# A helical minibinder against an ArsR-family regulator

The starting design is a 63-residue, three-helix minibinder directed at an ArsR-family transcriptional regulator from Bacteriovoracales, possibly one domain of that protein. All structures and outcomes here are computed predictions, with no measured affinity behind them.

Target: MNKVLKKAPIVAENLKLLAHEGRLKILCFLCDGEKSVSELEELTQLSQSQISQYLKKFEDKKIVRIRKDGKWSYYQICDQKMYSLIQSLHDIYCN

Starting design: DDIIREIVVAIESVVRILEDPEARERLLELLERAEEEEEEEDEETRRFIRFILAAVEDFIDDD

The two are predicted to dock like this:
């Protein structure tokens, strides 16, 4: 419990990344496996420029990483804490 | 859609609490009381408590 008080700003900062419908959608789909921008565009119905902008933000925060395969870039969640939180939220609110 | 929006609203509420020291103290009291009380909580309160506990476990590790 005391740890909540000490780390609250860090937790709040990370939660702010999820406090947007578009950003949350992208991360939720990435929990199912790596995705290209084109796949995320189909799944989220967001524009390619919006998706690229959000992925860039996540990459800068080291939440996702890029794997390049020829011309294609695939994104996957690499932050285990963020992955676990999103899975918990899915379990809590979707079941 | 609606579920995504609901989760975003819950996240915003938790962020506001975490950024306010006074609200954080009330949150800790609520969590302690939820552990002690026998009465069932409503669904929204139960989900909120589960969310906070999940965030605490995932992001507040000592490591």
């Amino acid at each position: 419990m005391n740890k909540v008080l000490k780390k609250a700003p860090i937790v709040a900062e990370n939660l702010k990344l999820l406090a947007h419908e578009g950003r949350l959608k992208i991360l939720c789909f990435l929990c199912d496996g790596e995705k290209s921008v084109s796949e995320l565009e189909e799944l989220t119905q967001l524009s390619q420029s919006q998706i690229s902008q959000y992925l860039k933000k996540f990459e800068d925060k080291k939440i996702v990483r890029i794997r390049k395969d020829g011309k294609w870039s695939y994104y996957q969640i690499c932050d285990q804490k963020m992955y676990s939180l999103i899975q918990s939220l899915h379990d809590i609110y979707c079941n | 859609d609606d579920i995504i929006r609901e989760i975003v609203v819950a996240i915003e509420s938790v962020v506001r609490i975490l950024e306010d020291p006074e609200a954080r103290e009330r949150l800790l009291e609520l969590l302690e009381r939820a552990e002690e009380e026998e009465e069932e909580e409503d669904e929204e309160t139960r989900r909120f408590i589960r969310f906070i506990l999940a965030a605490v476990e995932d992001f507040i590790d000592d490591d």

Binder helix 1 runs along target L15, L18, A19 and L24, with salt bridges to target K16 and E21. Helix 2 lies against the target's N-terminus, and helix 3 against target L85, L89, I92 and Y93. Substitutions are always in the binder, and each variant is compared with the template, the best design so far.

## I11R, E19I and E25S

Binder I11 packs against target L15, L18 and A19, binder E19 pairs with target K16, and binder E25 grazes target L5. Together, these substitutions appear to strongly disfavor predicted binding. No reliable pose emerges, and the template stays. Burying arginine's charge in a nonpolar patch is a plausible cause, though the salt bridge's acid is also removed.

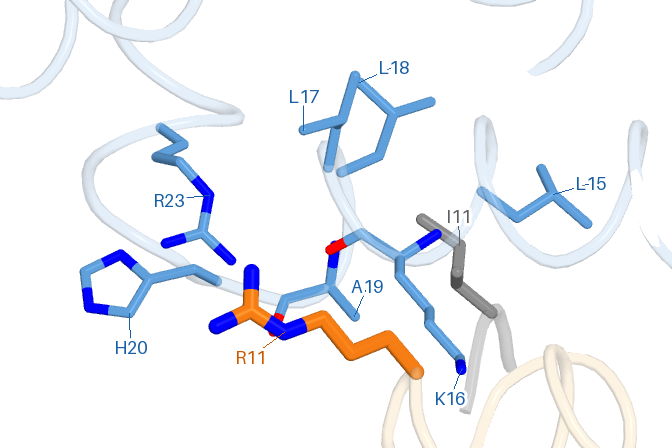
I11R laid onto the earlier pose near target L15, L18 and A19, with the old side chain gray, the new one orange and target residues blue. These views use one predicted model apiece and draw its polar contacts as dashes; only those that persist from model to model count as bonds in the text.

## R24I and D58I

Binder R24 lies against target L5 and A8, while binder D58 touches target S84 and hydrogen-bonds to the backbone of L85. With both substitutions, the modelled association seems to improve, and they enter the template. I24 keeps target L5, and I58 packs against target K81, S84 and L85. Nonpolar side chains probably suit these leucine neighbors well enough to offset the lost hydrogen bond and some lost packing near the target's N-terminus.

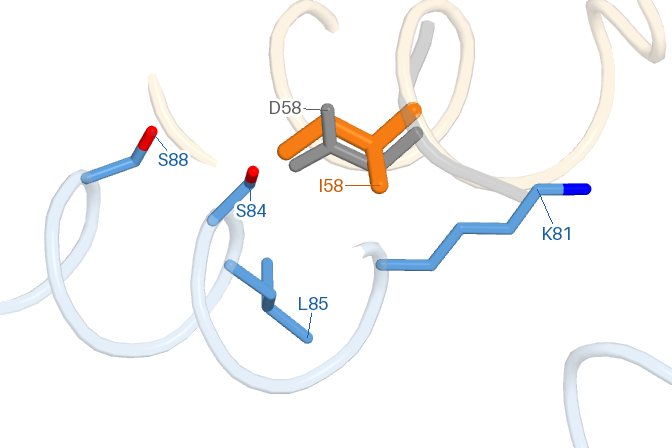
D58I beside target K81, S84 and L85.

## I7W, A10I and I11E

Binder I7 contacts target L24, L89 and Y93, binder A10 grazes Y93, and binder I11 covers target L15, L18 and A19. The predicted consequence is greatly weakened binding, so the variant is dropped. The pose shifts. W7 hydrogen-bonds to the backbone of target L18, I10 packs against target Y93, and E11 retains only target A19. A bulky ring and a carboxylate may each disturb this nonpolar surface.

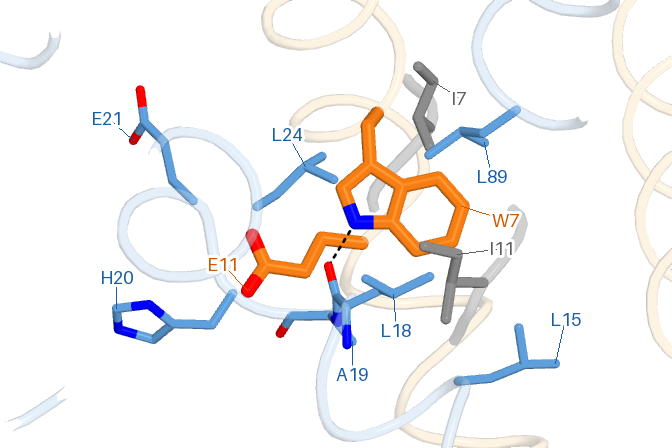
I7W and I11E among target L15, L18, A19, L24 and L89.

## V8L, I11F and R47F

Binder V8 rests on target A19, H20 and E21, binder I11 on the neighboring leucine patch, and binder R47 on target I92 and Y93. For predicted binding, this set is very harmful and is discarded. No dependable pose is found. All three replacements are hydrophobic, so shape may be the problem, with larger side chains crowding helix 1 off the target.

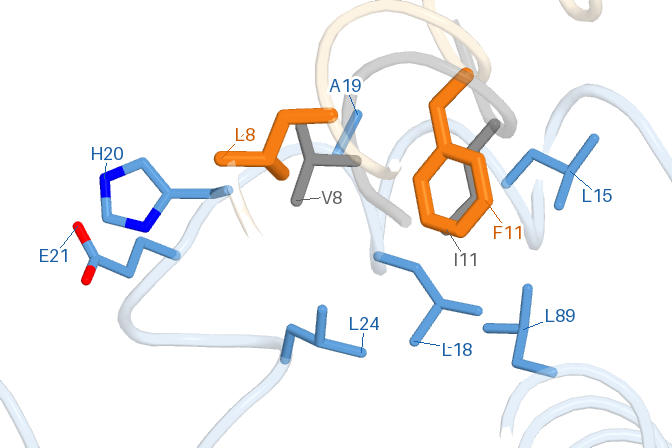
V8L and I11F near target L15, L18, A19, H20 and E21.

## E41Y and I60V

Binder E41, in a loop, has no steady target contact, while binder I60 touches target K3, V4, K7 and V11. This pair appears to favor predicted binding and is carried forward. Y41 also stays clear of the target, and V60 packs against target K3 and V4. The contacts do not explain the gain.

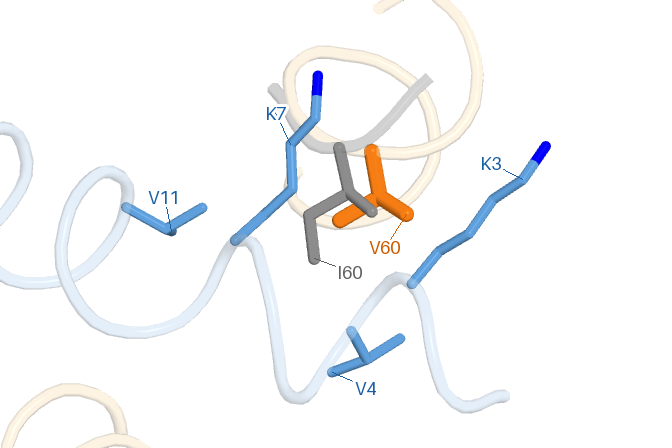
I60V beside target K3, V4, K7 and V11.

## E19F and R47Q

Binder E19 forms the salt bridge with target K16, and binder R47 lies against target I92 and Y93. With these substitutions, the computed association seems to hold, and the template is unchanged. F19 packs against target A12 and K16, while Q47 keeps both neighbors and hydrogen-bonds to the backbone of target I92. Neither original charge seems essential.

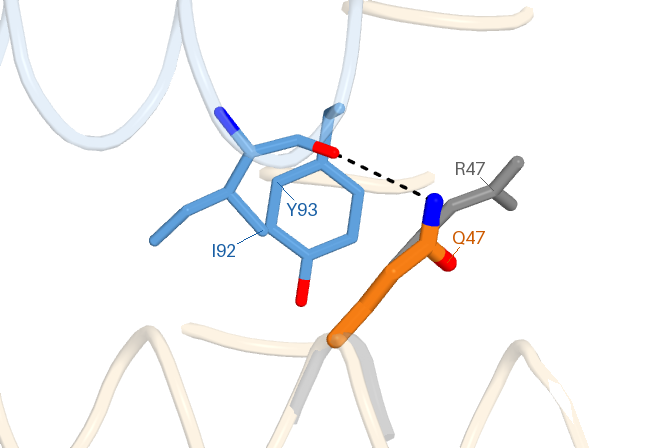
R47Q against target I92 and Y93.

## I3V and V56L

Binder I3 touches target C94, and binder V56 only brushes target V4. The expected consequence is strengthened binding, and both substitutions join the template. V3 now rests on target Y93, while L56 and binder L28 pack against target V4. Leucine's longer reach may close a gap, although its effect cannot be separated from that of I3V.

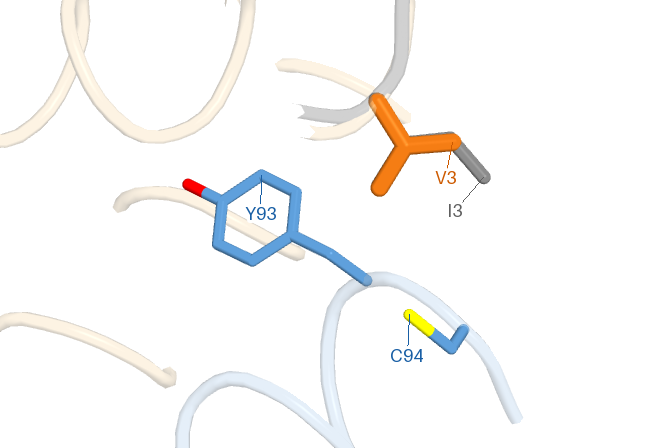
I3V near target Y93 and C94.

## I4M and D61H

Binder I4 packs against target E21, L24 and K25, and binder D61 skims target K3. For predicted binding, the pair is inconsequential and is not kept. M4 has the same partners, and H61 makes no steady contact. Methionine can probably cover the same leucine and nonpolar stems of the charged residues.

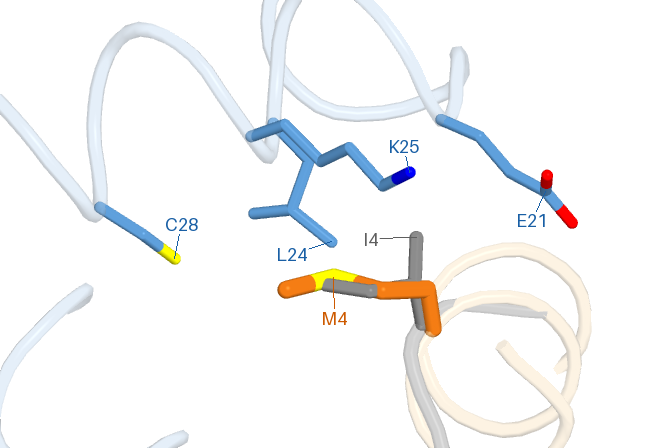
I4M against target E21, L24 and K25.

## F51D, A55I and V60Q

Binder F51 packs against target L15, L85 and L89, binder A55 grazes L85, and binder V60 meets target K3, V4 and K7. Together, the substitutions appear to strongly disfavor modelled binding and are set aside. D51 and Q60 make only glancing contacts, and binder R47 and R50 lose target I92. Although I55 reaches target L15 and L89, it probably cannot make up for a charge replacing the ring among these leucines.

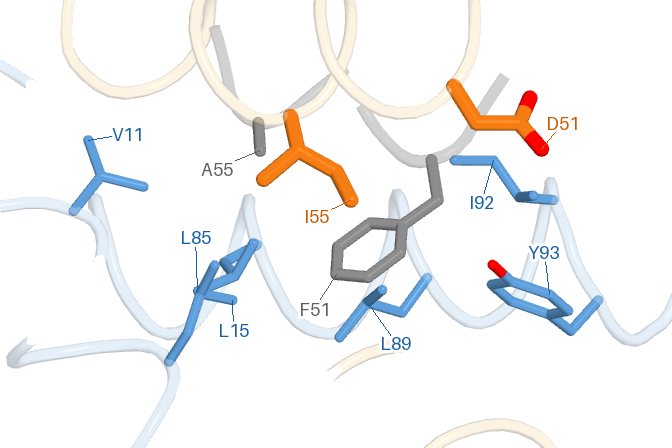
F51D and A55I near target L15, L85, L89, I92 and Y93.

## R47A, L53R and D63F

Binder R47 contacts target I92 and Y93, whereas binder L53 and D63 have no steady partners. With these substitutions, the predicted association seems to improve, giving a new template. A47 keeps target Y93, R53 stays off the interface, and F63 packs against target V4. That added nonpolar contact may help, and a long side chain at position 47 looks unnecessary.

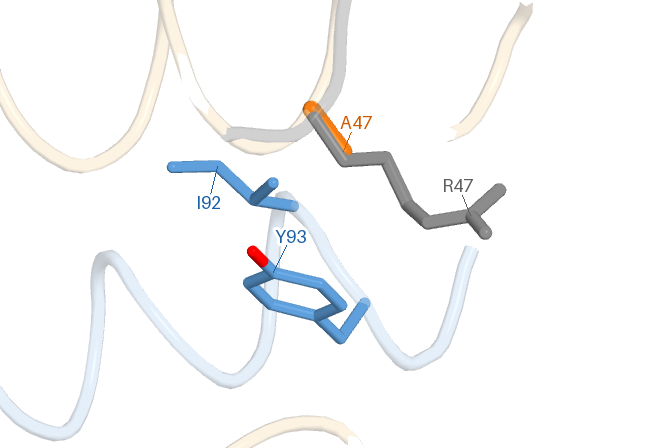
R47A beside target I92 and Y93.

## I7M and A47V

Binder I7 sits against target L24, L89 and Y93, and binder A47 also touches Y93. The computed consequence is preserved binding, so the template stands. Both new residues keep the same partners, and binder D1 gains a salt bridge to target K25. These sites seem to accept modest nonpolar exchanges.

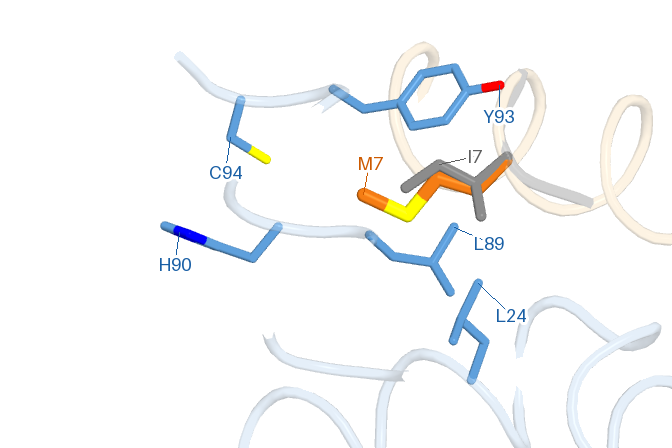
I7M among target L24, L89 and Y93.

## V15L, R50Q and A54T

Binder V15 contacts target L15 and K16, binder R50 rests on target I92, and binder A54 grazes target S88. For expected binding, the set makes little difference and is not adopted. The new leucine adds target A12, Q50 keeps target I92, and T54 makes only light contacts. The salt bridge to target K16 is lost, perhaps offsetting the extra packing.

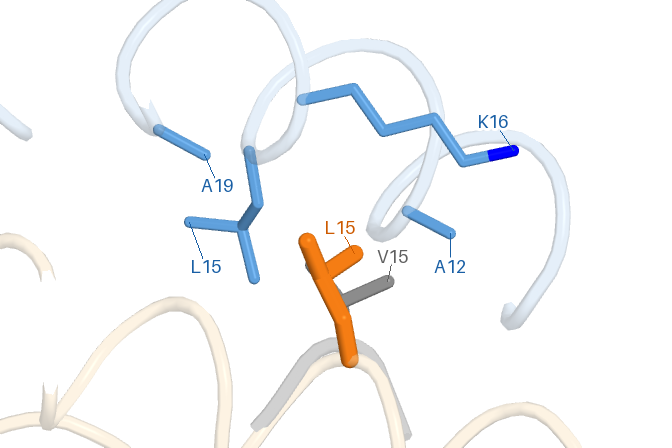
V15L beside target A12, L15 and K16.

## I11M, L28Y and A54M

Binder I11 covers target L15, L18 and A19, binder L28 touches target M1 and V4, and binder A54 skims target S88. This combination appears to strongly disfavor predicted binding and is dropped. Yet M11 adds target L89, Y28 hydrogen-bonds to the backbone of target M1, and M54 packs against target S88. Binder F51 loses target L15, hinting that the bulkier set disturbs the central packing.

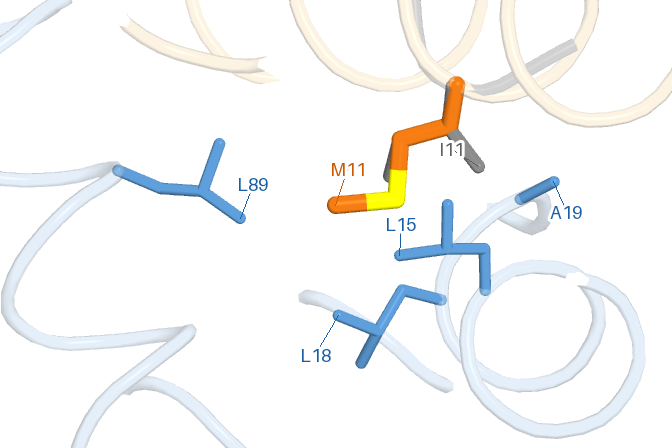
I11M among target L15, L18, A19 and L89.

## D1S, I11L and V14G

Binder D1 has no steady partner, binder I11 covers target L15, L18 and A19, and binder V14 also touches L15. With these substitutions, the modelled association seems to improve, and all enter the template. L11 adds target L89, G14 only grazes target L15, and S1 remains free. Since M11 reached the same partners, the contacts alone do not explain the gain. Leucine's shape, or room left by glycine, may matter.

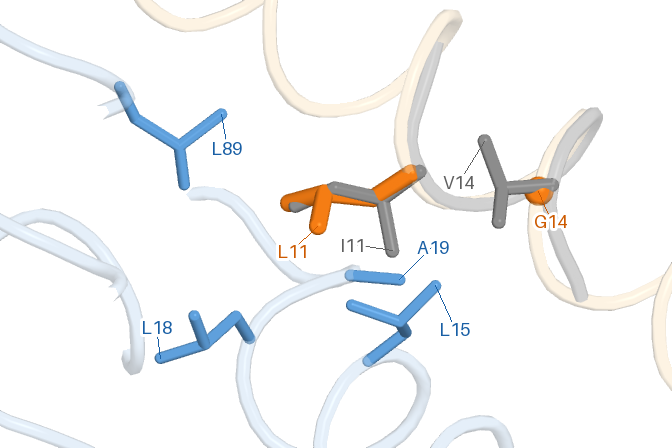
I11L and V14G near target L15, L18, A19 and L89.

## E29R, F51M and D61G

Binder E29 has no steady target contact, binder F51 packs against target L15 and L89, and binder D61 brushes target K3. The predicted consequence is greatly weakened binding, and the template is retained. M51 keeps target L89 but trades L15 for Y93, while R29 and G61 have no steady partners. Any of the three substitutions could contribute.

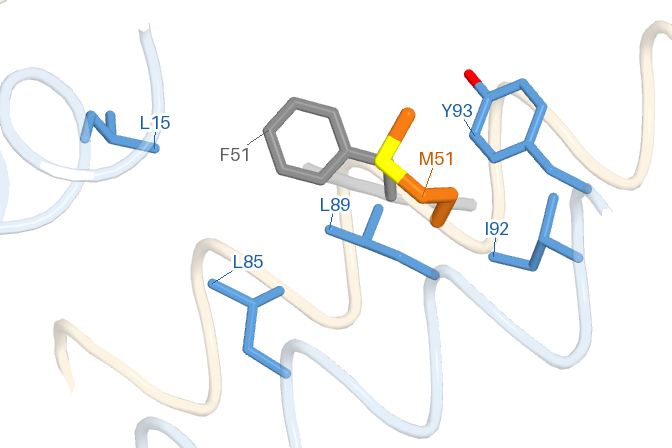
F51M near target L15, L89 and Y93.

## E12D, E25A and F51M

Binder E12 grazes target A19, binder E25 touches target M1, and binder F51 again starts against target L15 and L89. For computed binding, this set is inconsequential and is not kept. D12 and A25 make light contacts, and M51 packs only against target Y93. Methionine can thus be tolerated here, suggesting that the previous loss involved E29R, D61G or their combination with F51M.

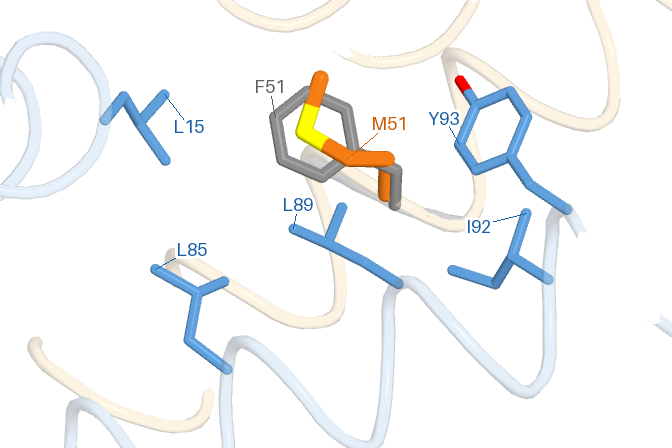
F51M with target L15, L85, L89, I92 and Y93.

## What the target wants

The best design is the template formed by D1S, I11L and V14G, which also carries I3V, R24I, E41Y, R47A, L53R, V56L, D58I, I60V and D63F. It is predicted to bind far better than the start, with a confidently modelled interface.

Final design: SDVIREIVVALESGVRILEDPEAIERLLELLERAEEEEEEYDEETRAFIRFIRAALEIFVDDF

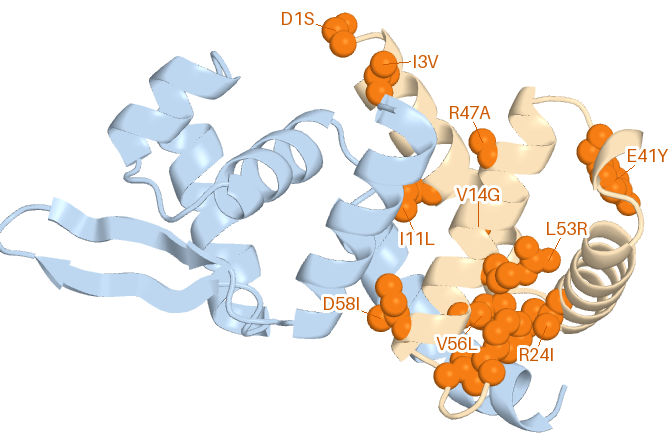
The final complex, with the target pale blue, the binder pale orange and side chains that differ from the start as orange spheres.

The predictions favor a nonpolar center, with binder I7, L11 and F51 covering target L15, L18, A19, L24, L89 and Y93. Position 11 fares best as leucine, while methionine is tolerated at 4, 7 and, in one setting, 51. Around this center, they favor isoleucine at 24 and 58, against target L5 and L85, and nonpolar residues at 28, 60 and 63, around target V4. A small residue suffices at 47, and the salt bridge to target K16 seems dispensable.

The predictions argue against charge at binder positions 11 and 51, large aromatic rings at 7 and 11, and enlarging several interface residues at once. Because every substitution came with others, these preferences remain inferences from combinations.